Side-chain changes in a minibinder against a Dysgonomonas PhnB-like protein

The starting design was a 67-residue minibinder that lay with its second strand paired to a strand of the target, a PhnB-like domain-containing protein from Dysgonomonas. All structures were modeled, so every effect on binding should be read as a prediction.

Target sequence: MKLKIHLVFPGTCKEALTFYSTTLNGKIDFVFHKKDEEDAIVADADKDRISHMVIKTPHFELAGEDANSDQEVIAGNNNKLVLVFQEVTECKRVFDIFAQNGTVTMPFEKTFFCDGIGEITDKYGIPWLIMVTDEGYSA

Starting design: HLSRRERIRRLVQRVKAAVRERGVEVVVEAGDSEITLSPDDDQDEHIARFISNREHRERLLRALGLD

The predicted pose of the binder on its target:
């Protein structure tokens, strides 16, 4: 049994996953459009939308798709993806890039248990907790 | 007379064998679509989806010398 992360976008899947891949030192693993599905009957507005896309980083994979244009995608606040870094410098770099066109929901700051932790809802509506590992922290 | 599903499944195994024989990743692009074929990954579903489209299948098989 495996658990996989699968995100749904309102037409921005390719842009979003490409952004994650570039920022997180990953690569594009699979890109497949709705028009290319076997026996597809696809509205013209949806033909270039992503049916399935996968990126891989050295540490994990992330998948996504686009909803059809007649479907509303609603960002939730009852979930988040957590990125845990070994080094504060790299963690801060990623936080600042994600924050650039997103909304900071908890500022990136050192705490008594962590050398850096912050939260963002990114440009694409995905909520992230971005933190330095607390492993080895003994305050 | 093999069904389409059975023909696709057999072709997926041929693709996987060719990738394993190469021992390195192979990137196949077809228009804006893409698959990175890896000798060590379980990619059956992605390969099957990609080769179910005729144009994608032709491009992938040519890249592996299976055409």
């Amino acid at each position: 049994m495996k658990l996989k992360i699968h995100l749904v976008f309102p037409g921005t899947c390719k842009e979003a996953l490409t952004f994650y891949s570039t920022t997180l030192n990953g690569k594009i693993d699979f890109v497949f459009h709705k028009k290319d599905e076997e026996d597809a009957i696809v509205a013209d507005a949806d033909k270039d939308r992503i049916s399935h896309m996968v990126i891989k980083t050295p540490h994990f994979e992330l998948a996504g798709e686009d909803a059809n244009s007649d479907q509303e995608v609603i960002a939730g606040n009852n979930n988040k993806l957590v990125l845990v870094f070994q080094e504060v410098t790299e963690c801060k770099r990623v936080f600042d890039i994600f924050a650039q066109n997103g909304t900071v929901t908890m500022p990136f700051e050192k705490t008594f248990f962590c050398d850096g932790i912050g939260e963002i809802t990114d440009k694409y509506g995905i909520p992230w907790l971005i933190m330095v590992t607390d492993e080895g922290y003994s305050a | 007379h093999l069904s389409r599903r059975e023909r696709i499944r057999r072709l997926v195994q041929r693709v996987k064998a060719a990738v394993r024989e190469r021992g390195v990743e192979v990137v196949v692009e077809a228009g804006d679509s893409e698959i990175t074929l890896s000798p060590d990954d379980d990619q059956d579903e992605h390969i099957a989806r990609f080769i179910s489209n005729r144009e994608h299948r032709e491009r992938l098989l040519r890249a592996l010398g299976l055409d």

Binder Glu34 and Thr36 formed backbone hydrogen bonds with target Val31 and Asp29, respectively. Binder Ile35, His46, Arg49 and Phe50 gathered around target Phe30. Salt bridges joined binder Arg4, Glu25 and Asp41 to target Glu38, Lys27 and Lys56, in that order. Each mutant was made from, and compared with, the best design so far, called the working design.

1. The change p.Ser38Asp altered a binder loop residue with no lasting target contact. It was predicted to be tolerated, without benefit, and was not kept. The aspartate also stayed clear of the target.

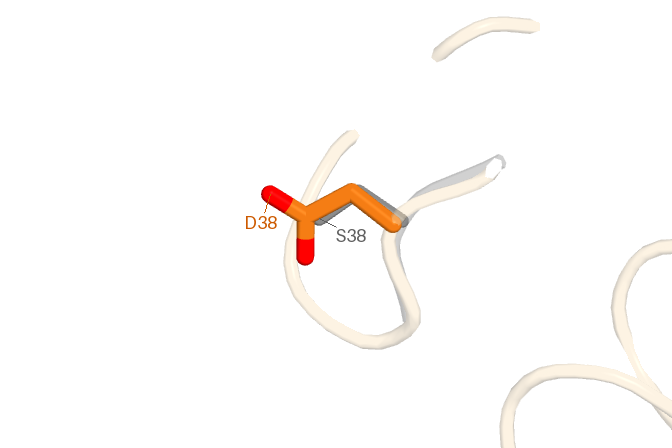
The p.Ser38Asp site, with the old side chain gray and the new one orange; target residues, blue in close-ups, are too distant to appear. These views use one predicted model apiece and draw its polar contacts as dashes; the discussion ignores those that don't recur across predictions.

2. In the binder's second strand, p.Ile35Trp replaced a side chain resting against target Phe30. The mutant underperformed severely in silico, and Ile35 stayed. No reliable binding arrangement emerged, possibly because the bulky indole could not fit beside Phe30 while the strands remained paired.

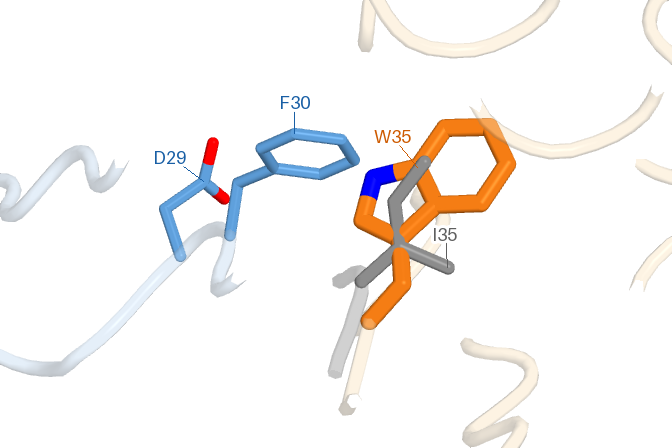
The p.Ile35Trp site with target Asp29 and Phe30.

3. The change p.Gln43Asn shortened a loop residue that grazed target Asp29. Predicted binding was essentially unchanged, and Gln43 was retained. The asparagine made no persistent contact, and a new hydrogen bond from binder His56 to target Asp36 brought no evident gain.

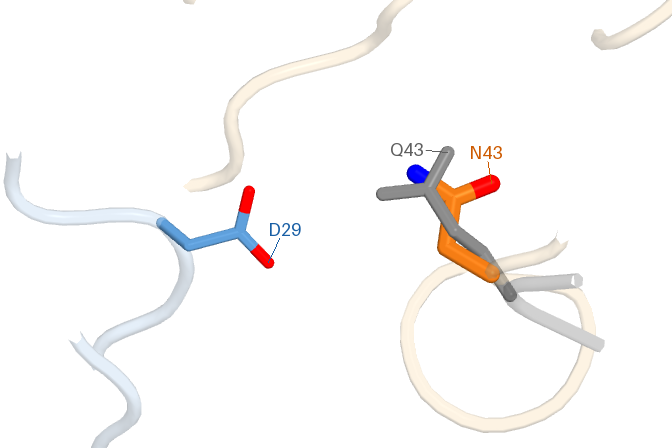
The p.Gln43Asn site with target Asp29.

4. In the second helix, p.Arg49Met replaced an arginine lying against target Phe30 and Phe32. The change was predicted to improve binding greatly and entered the working design. Methionine touched the same rings, so the gain probably came from chemistry: a flexible, nonpolar side chain can cover an aromatic patch without the cost of partly burying a charge.

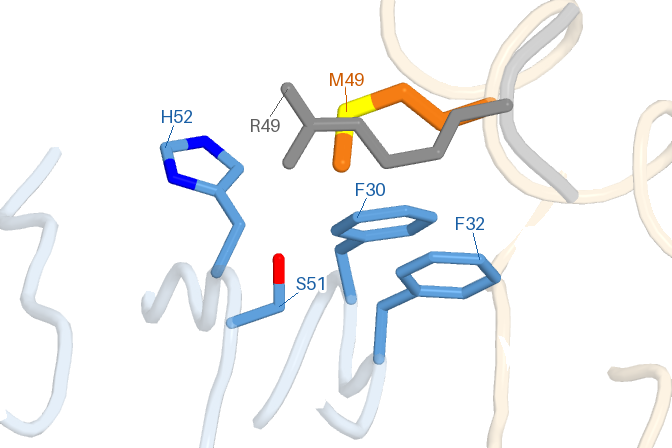
The p.Arg49Met site with target Phe30, Phe32, Ser51 and His52.

5. The change p.Ser33Thr added a methyl group to a second-strand serine that hydrogen-bonded to target His33 and Asp36. It was predicted to be highly damaging and was discarded. The binder could no longer be placed with confidence. Since threonine keeps the hydroxyl, crowding from its branch next to the backbone was a likely cause.

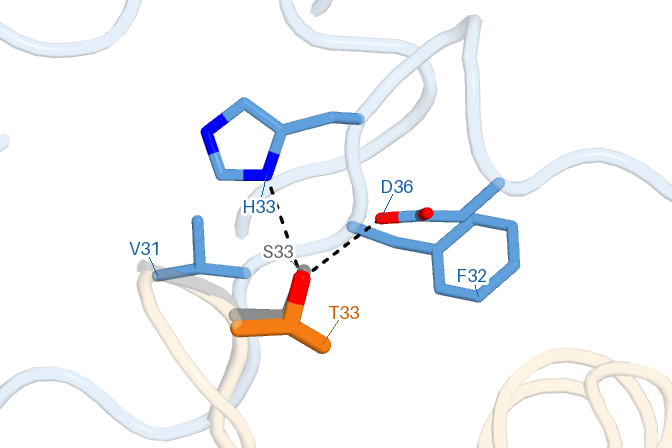
The p.Ser33Thr site with target Val31, Phe32, His33 and Asp36.

6. With p.Glu34Phe, an aromatic ring replaced a strand glutamate that, in the working design, touched target Ile28 and Val31 and paired with the Val31 backbone. Predicted binding was sharply impaired, and the change was dropped. The mutant had no well-defined position on the target, perhaps because the rigid ring was too large to sit across the paired strands.

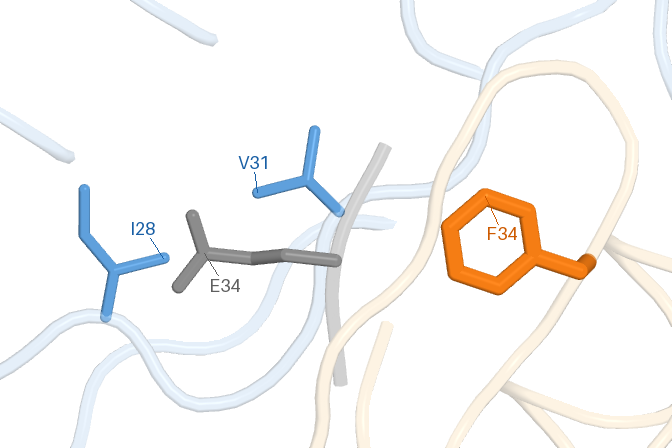
The p.Glu34Phe mutant laid onto the earlier design's pose, with target Ile28 and Val31.

7. The change p.Glu34Ile replaced the same glutamate, beside target Ile28 and Val31. This mutant outperformed the working design in silico and succeeded it. Ile34 kept the backbone pairing and packing with Val31, though not the Ile28 contact. A hydrogen bond from binder Thr36 moved from the backbone of target Ile28 to that of Asp29. Binder Asp32 lost its bond to target Lys14, and binder Asp41 no longer sat near the like charge of Asp29. Isoleucine plausibly helped because its branched, nonpolar side chain favors a strand and suits a valine neighbor.

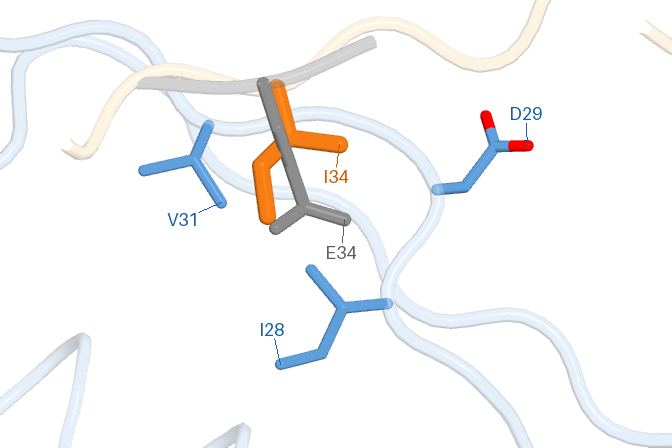
The p.Glu34Ile site with target Ile28, Asp29 and Val31.

8. The loop change p.Asn53Tyr removed an amide that leaned on target Asp36 and hydrogen-bonded to its backbone. It was predicted to impair binding severely, so Asn53 remained. Tyrosine only brushed Asp36, the bond from binder Thr36 returned to target Ile28, and binder Asp41 again approached target Asp29. The lost bond to Asp36 probably mattered most, as tyrosine's hydroxyl lies too far out to stand in for the short amide.

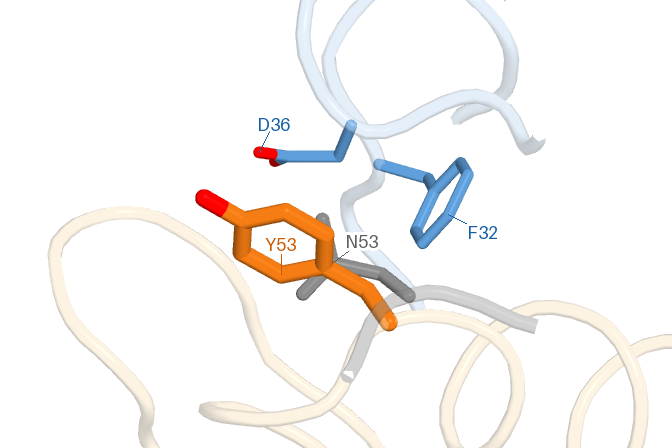
The p.Asn53Tyr site with target Phe32 and Asp36.

9. The change p.Ile34Val trimmed the strand residue paired with and resting against target Val31. The mutant performed comparably in silico, and Ile34 was retained. Valine preserved these interactions, while binder His46 reached target Val54 and the binder Thr36 bond shifted to target Ile28. Either branched, nonpolar residue appeared sufficient here.

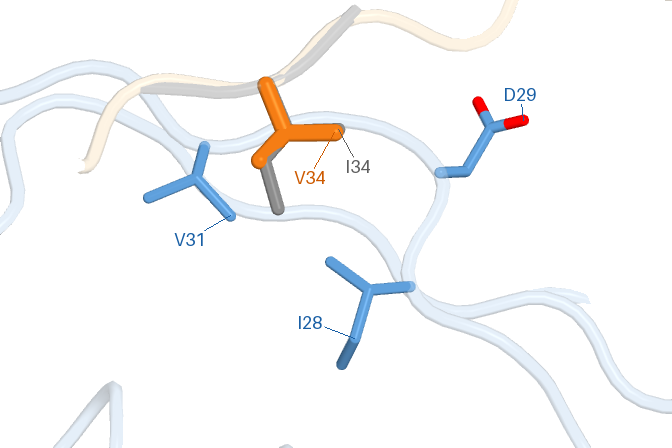
The p.Ile34Val site with target Ile28, Asp29 and Val31.

10. With p.Ser33Lys, a long, positive side chain replaced the serine bonded to target His33 and Asp36. The change was predicted to be very damaging and was set aside. No dependable complex was obtained. Lysine was probably too long to reproduce serine's close-range hydrogen bonds.

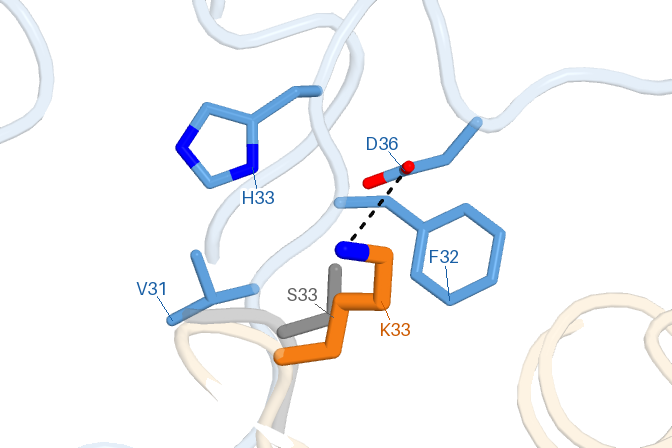
The p.Ser33Lys site with target Val31, Phe32, His33 and Asp36.

11. The change p.Ser33Asp put a carboxylate in place of the hydroxyl that engaged target His33 and Asp36. It was predicted to be advantageous and was carried forward. Binder Asp33 hydrogen-bonded to the side chain and backbone of target His33 and settled against Val31 and Phe32. These gains apparently outweighed the nearby negative charge of target Asp36, as well as the loss of binder His46's packing with target His52 and of binder His56's bond to Asp36.

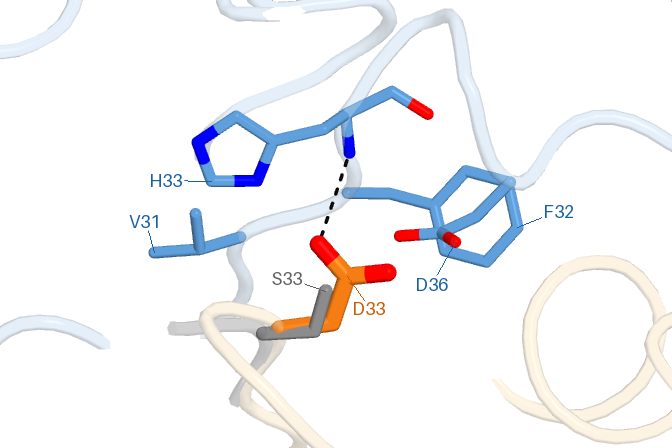
The p.Ser33Asp site with target Val31, Phe32, His33 and Asp36.

12. The change p.Ser38Asp recurred in the updated working design, where the loop serine still lacked a stable target contact. Predicted binding hardly moved, and serine stayed. The aspartate again found no partner on the target.

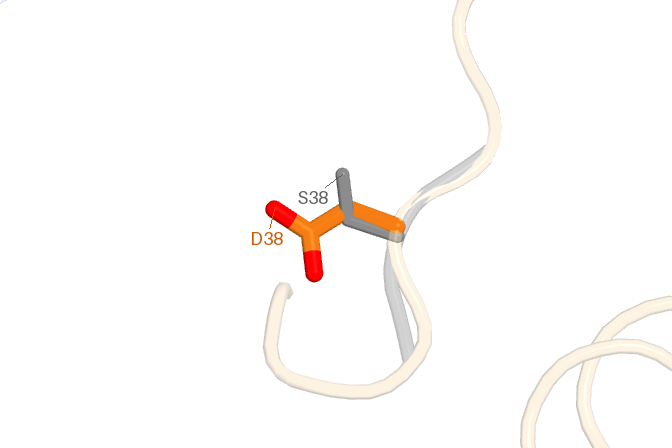
The p.Ser38Asp site, with no target residue near enough to draw.

13. The change p.Thr36Val removed the hydroxyl from a strand residue that paired with target Asp29, lay against it and made a side-chain hydrogen bond to its backbone. It was predicted to be tolerated but was not adopted. Valine kept the pairing and packing, suggesting that the hydroxyl's bond was dispensable.

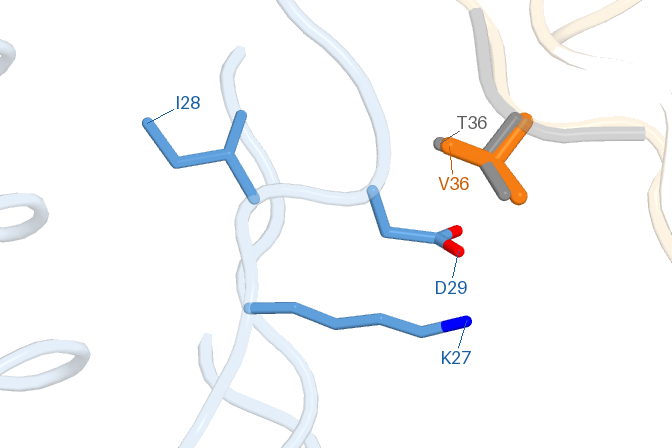
The p.Thr36Val site with target Lys27, Ile28 and Asp29.

14. In the first helix, p.Arg14Glu reversed the charge of a residue without sustained target contact. The mutant roughly matched the working design in silico and did not replace it. Glutamate likewise made no contact, and the site was presumably too remote for its charge to matter.

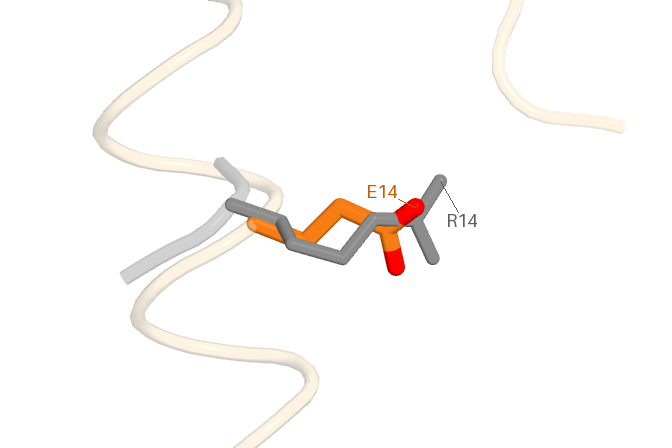
The p.Arg14Glu site, with no target residue within drawing range.

15. The change p.Gln43Tyr enlarged the loop residue that lightly touched target Asp29. Its predicted effect was neutral, and Gln43 remained. The ring formed no lasting contact, consistent with a position at the fringe of the interface.

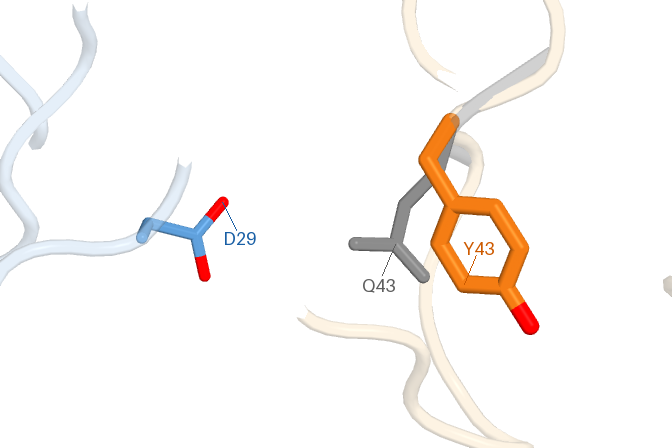
The p.Gln43Tyr site with target Asp29.

16. With p.Thr36Ile, a larger nonpolar residue replaced the threonine that touched and hydrogen-bonded to target Asp29. Predicted binding stayed level, so Thr36 was kept. Isoleucine lost the side-chain bond, retained the pairing and packing with Asp29, and also reached target Lys27. The backbone seemed to matter more here than the choice among branched side chains.

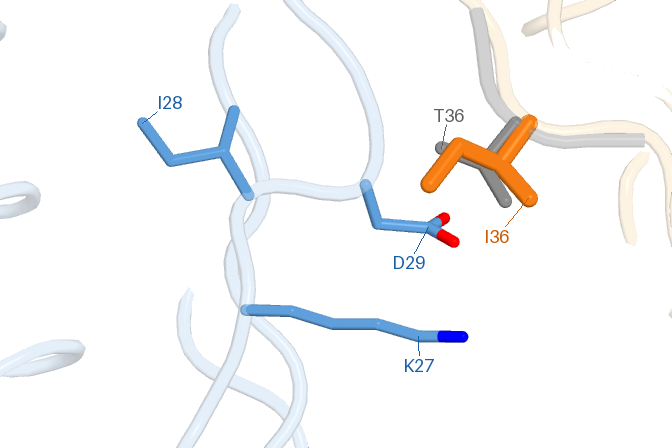
The p.Thr36Ile site with target Lys27, Ile28 and Asp29.

17. The change p.Asp32Glu lengthened an acidic loop residue in faint contact with target Val31 and His33. It was predicted to be tolerated, with no advantage, and was not retained. Glutamate skimmed the same residues and target Lys14, probably too loosely to contribute.

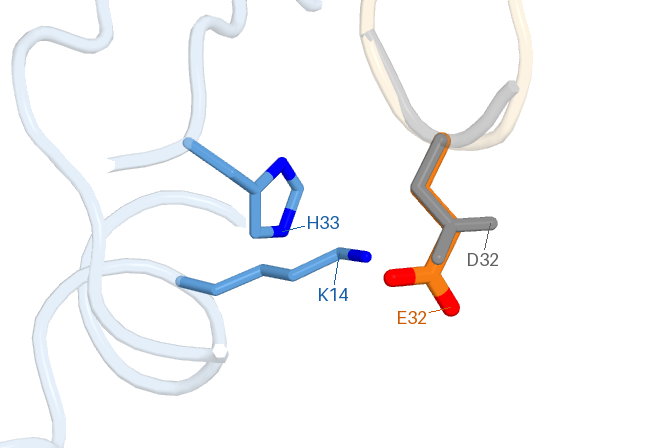
The p.Asp32Glu site with target Lys14 and His33.

18. The change p.Asp33Ile replaced the aspartate that bonded to target His33 and lay against Val31 and Phe32, near Asp36. The mutant underperformed by a wide margin in silico and was discarded. Its placement on the target was uncertain. Isoleucine cannot form side-chain hydrogen bonds and shares threonine's branching, and both features may have counted against it.

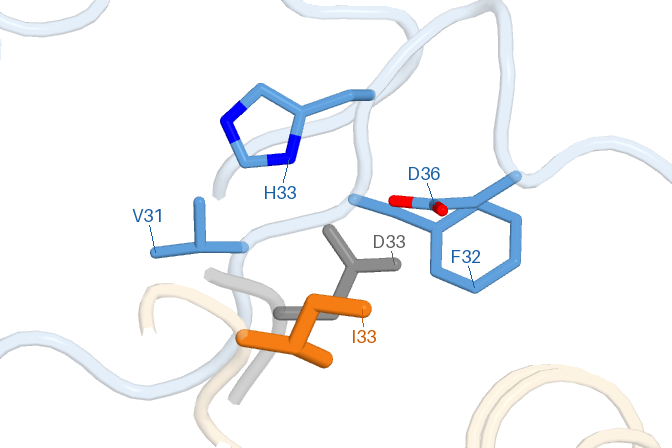
The p.Asp33Ile site with target Val31, Phe32, His33 and Asp36.

The best design overall was mutant 11, which combined p.Arg49Met, p.Glu34Ile and p.Ser33Asp. It far outperformed the starting design in silico, and its interface was modeled with confidence.

Final design: HLSRRERIRRLVQRVKAAVRERGVEVVVEAGDDIITLSPDDDQDEHIAMFISNREHRERLLRALGLD

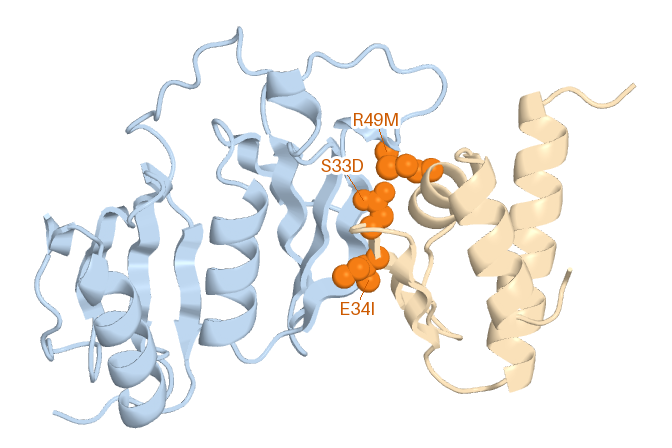
The final complex, with the target pale blue, the binder pale orange, and the side chains from p.Ser33Asp, p.Glu34Ile and p.Arg49Met as orange spheres.

The predictions favored a binder that paired its strand with target Asp29 and Val31 and covered target Phe30 and Phe32 with largely nonpolar side chains. Binder Ile35, His46, Met49 and Phe50 surrounded Phe30, with methionine much preferred to arginine at position 49. Along the binder strand, position 33 called for a short polar residue without a branch next to the backbone, best of all aspartate bonding to target His33. Position 34 favored isoleucine or valine, and position 36 accepted threonine, valine or isoleucine. At position 53, the predictions supported keeping asparagine and its bond to the target Asp36 backbone.

The choices to avoid, by these predictions, were large aromatic residues at binder positions 34, 35 and 53, and threonine, isoleucine or lysine at position 33. The changes tried at peripheral binder positions 14, 32, 38 and 43 made little predicted difference.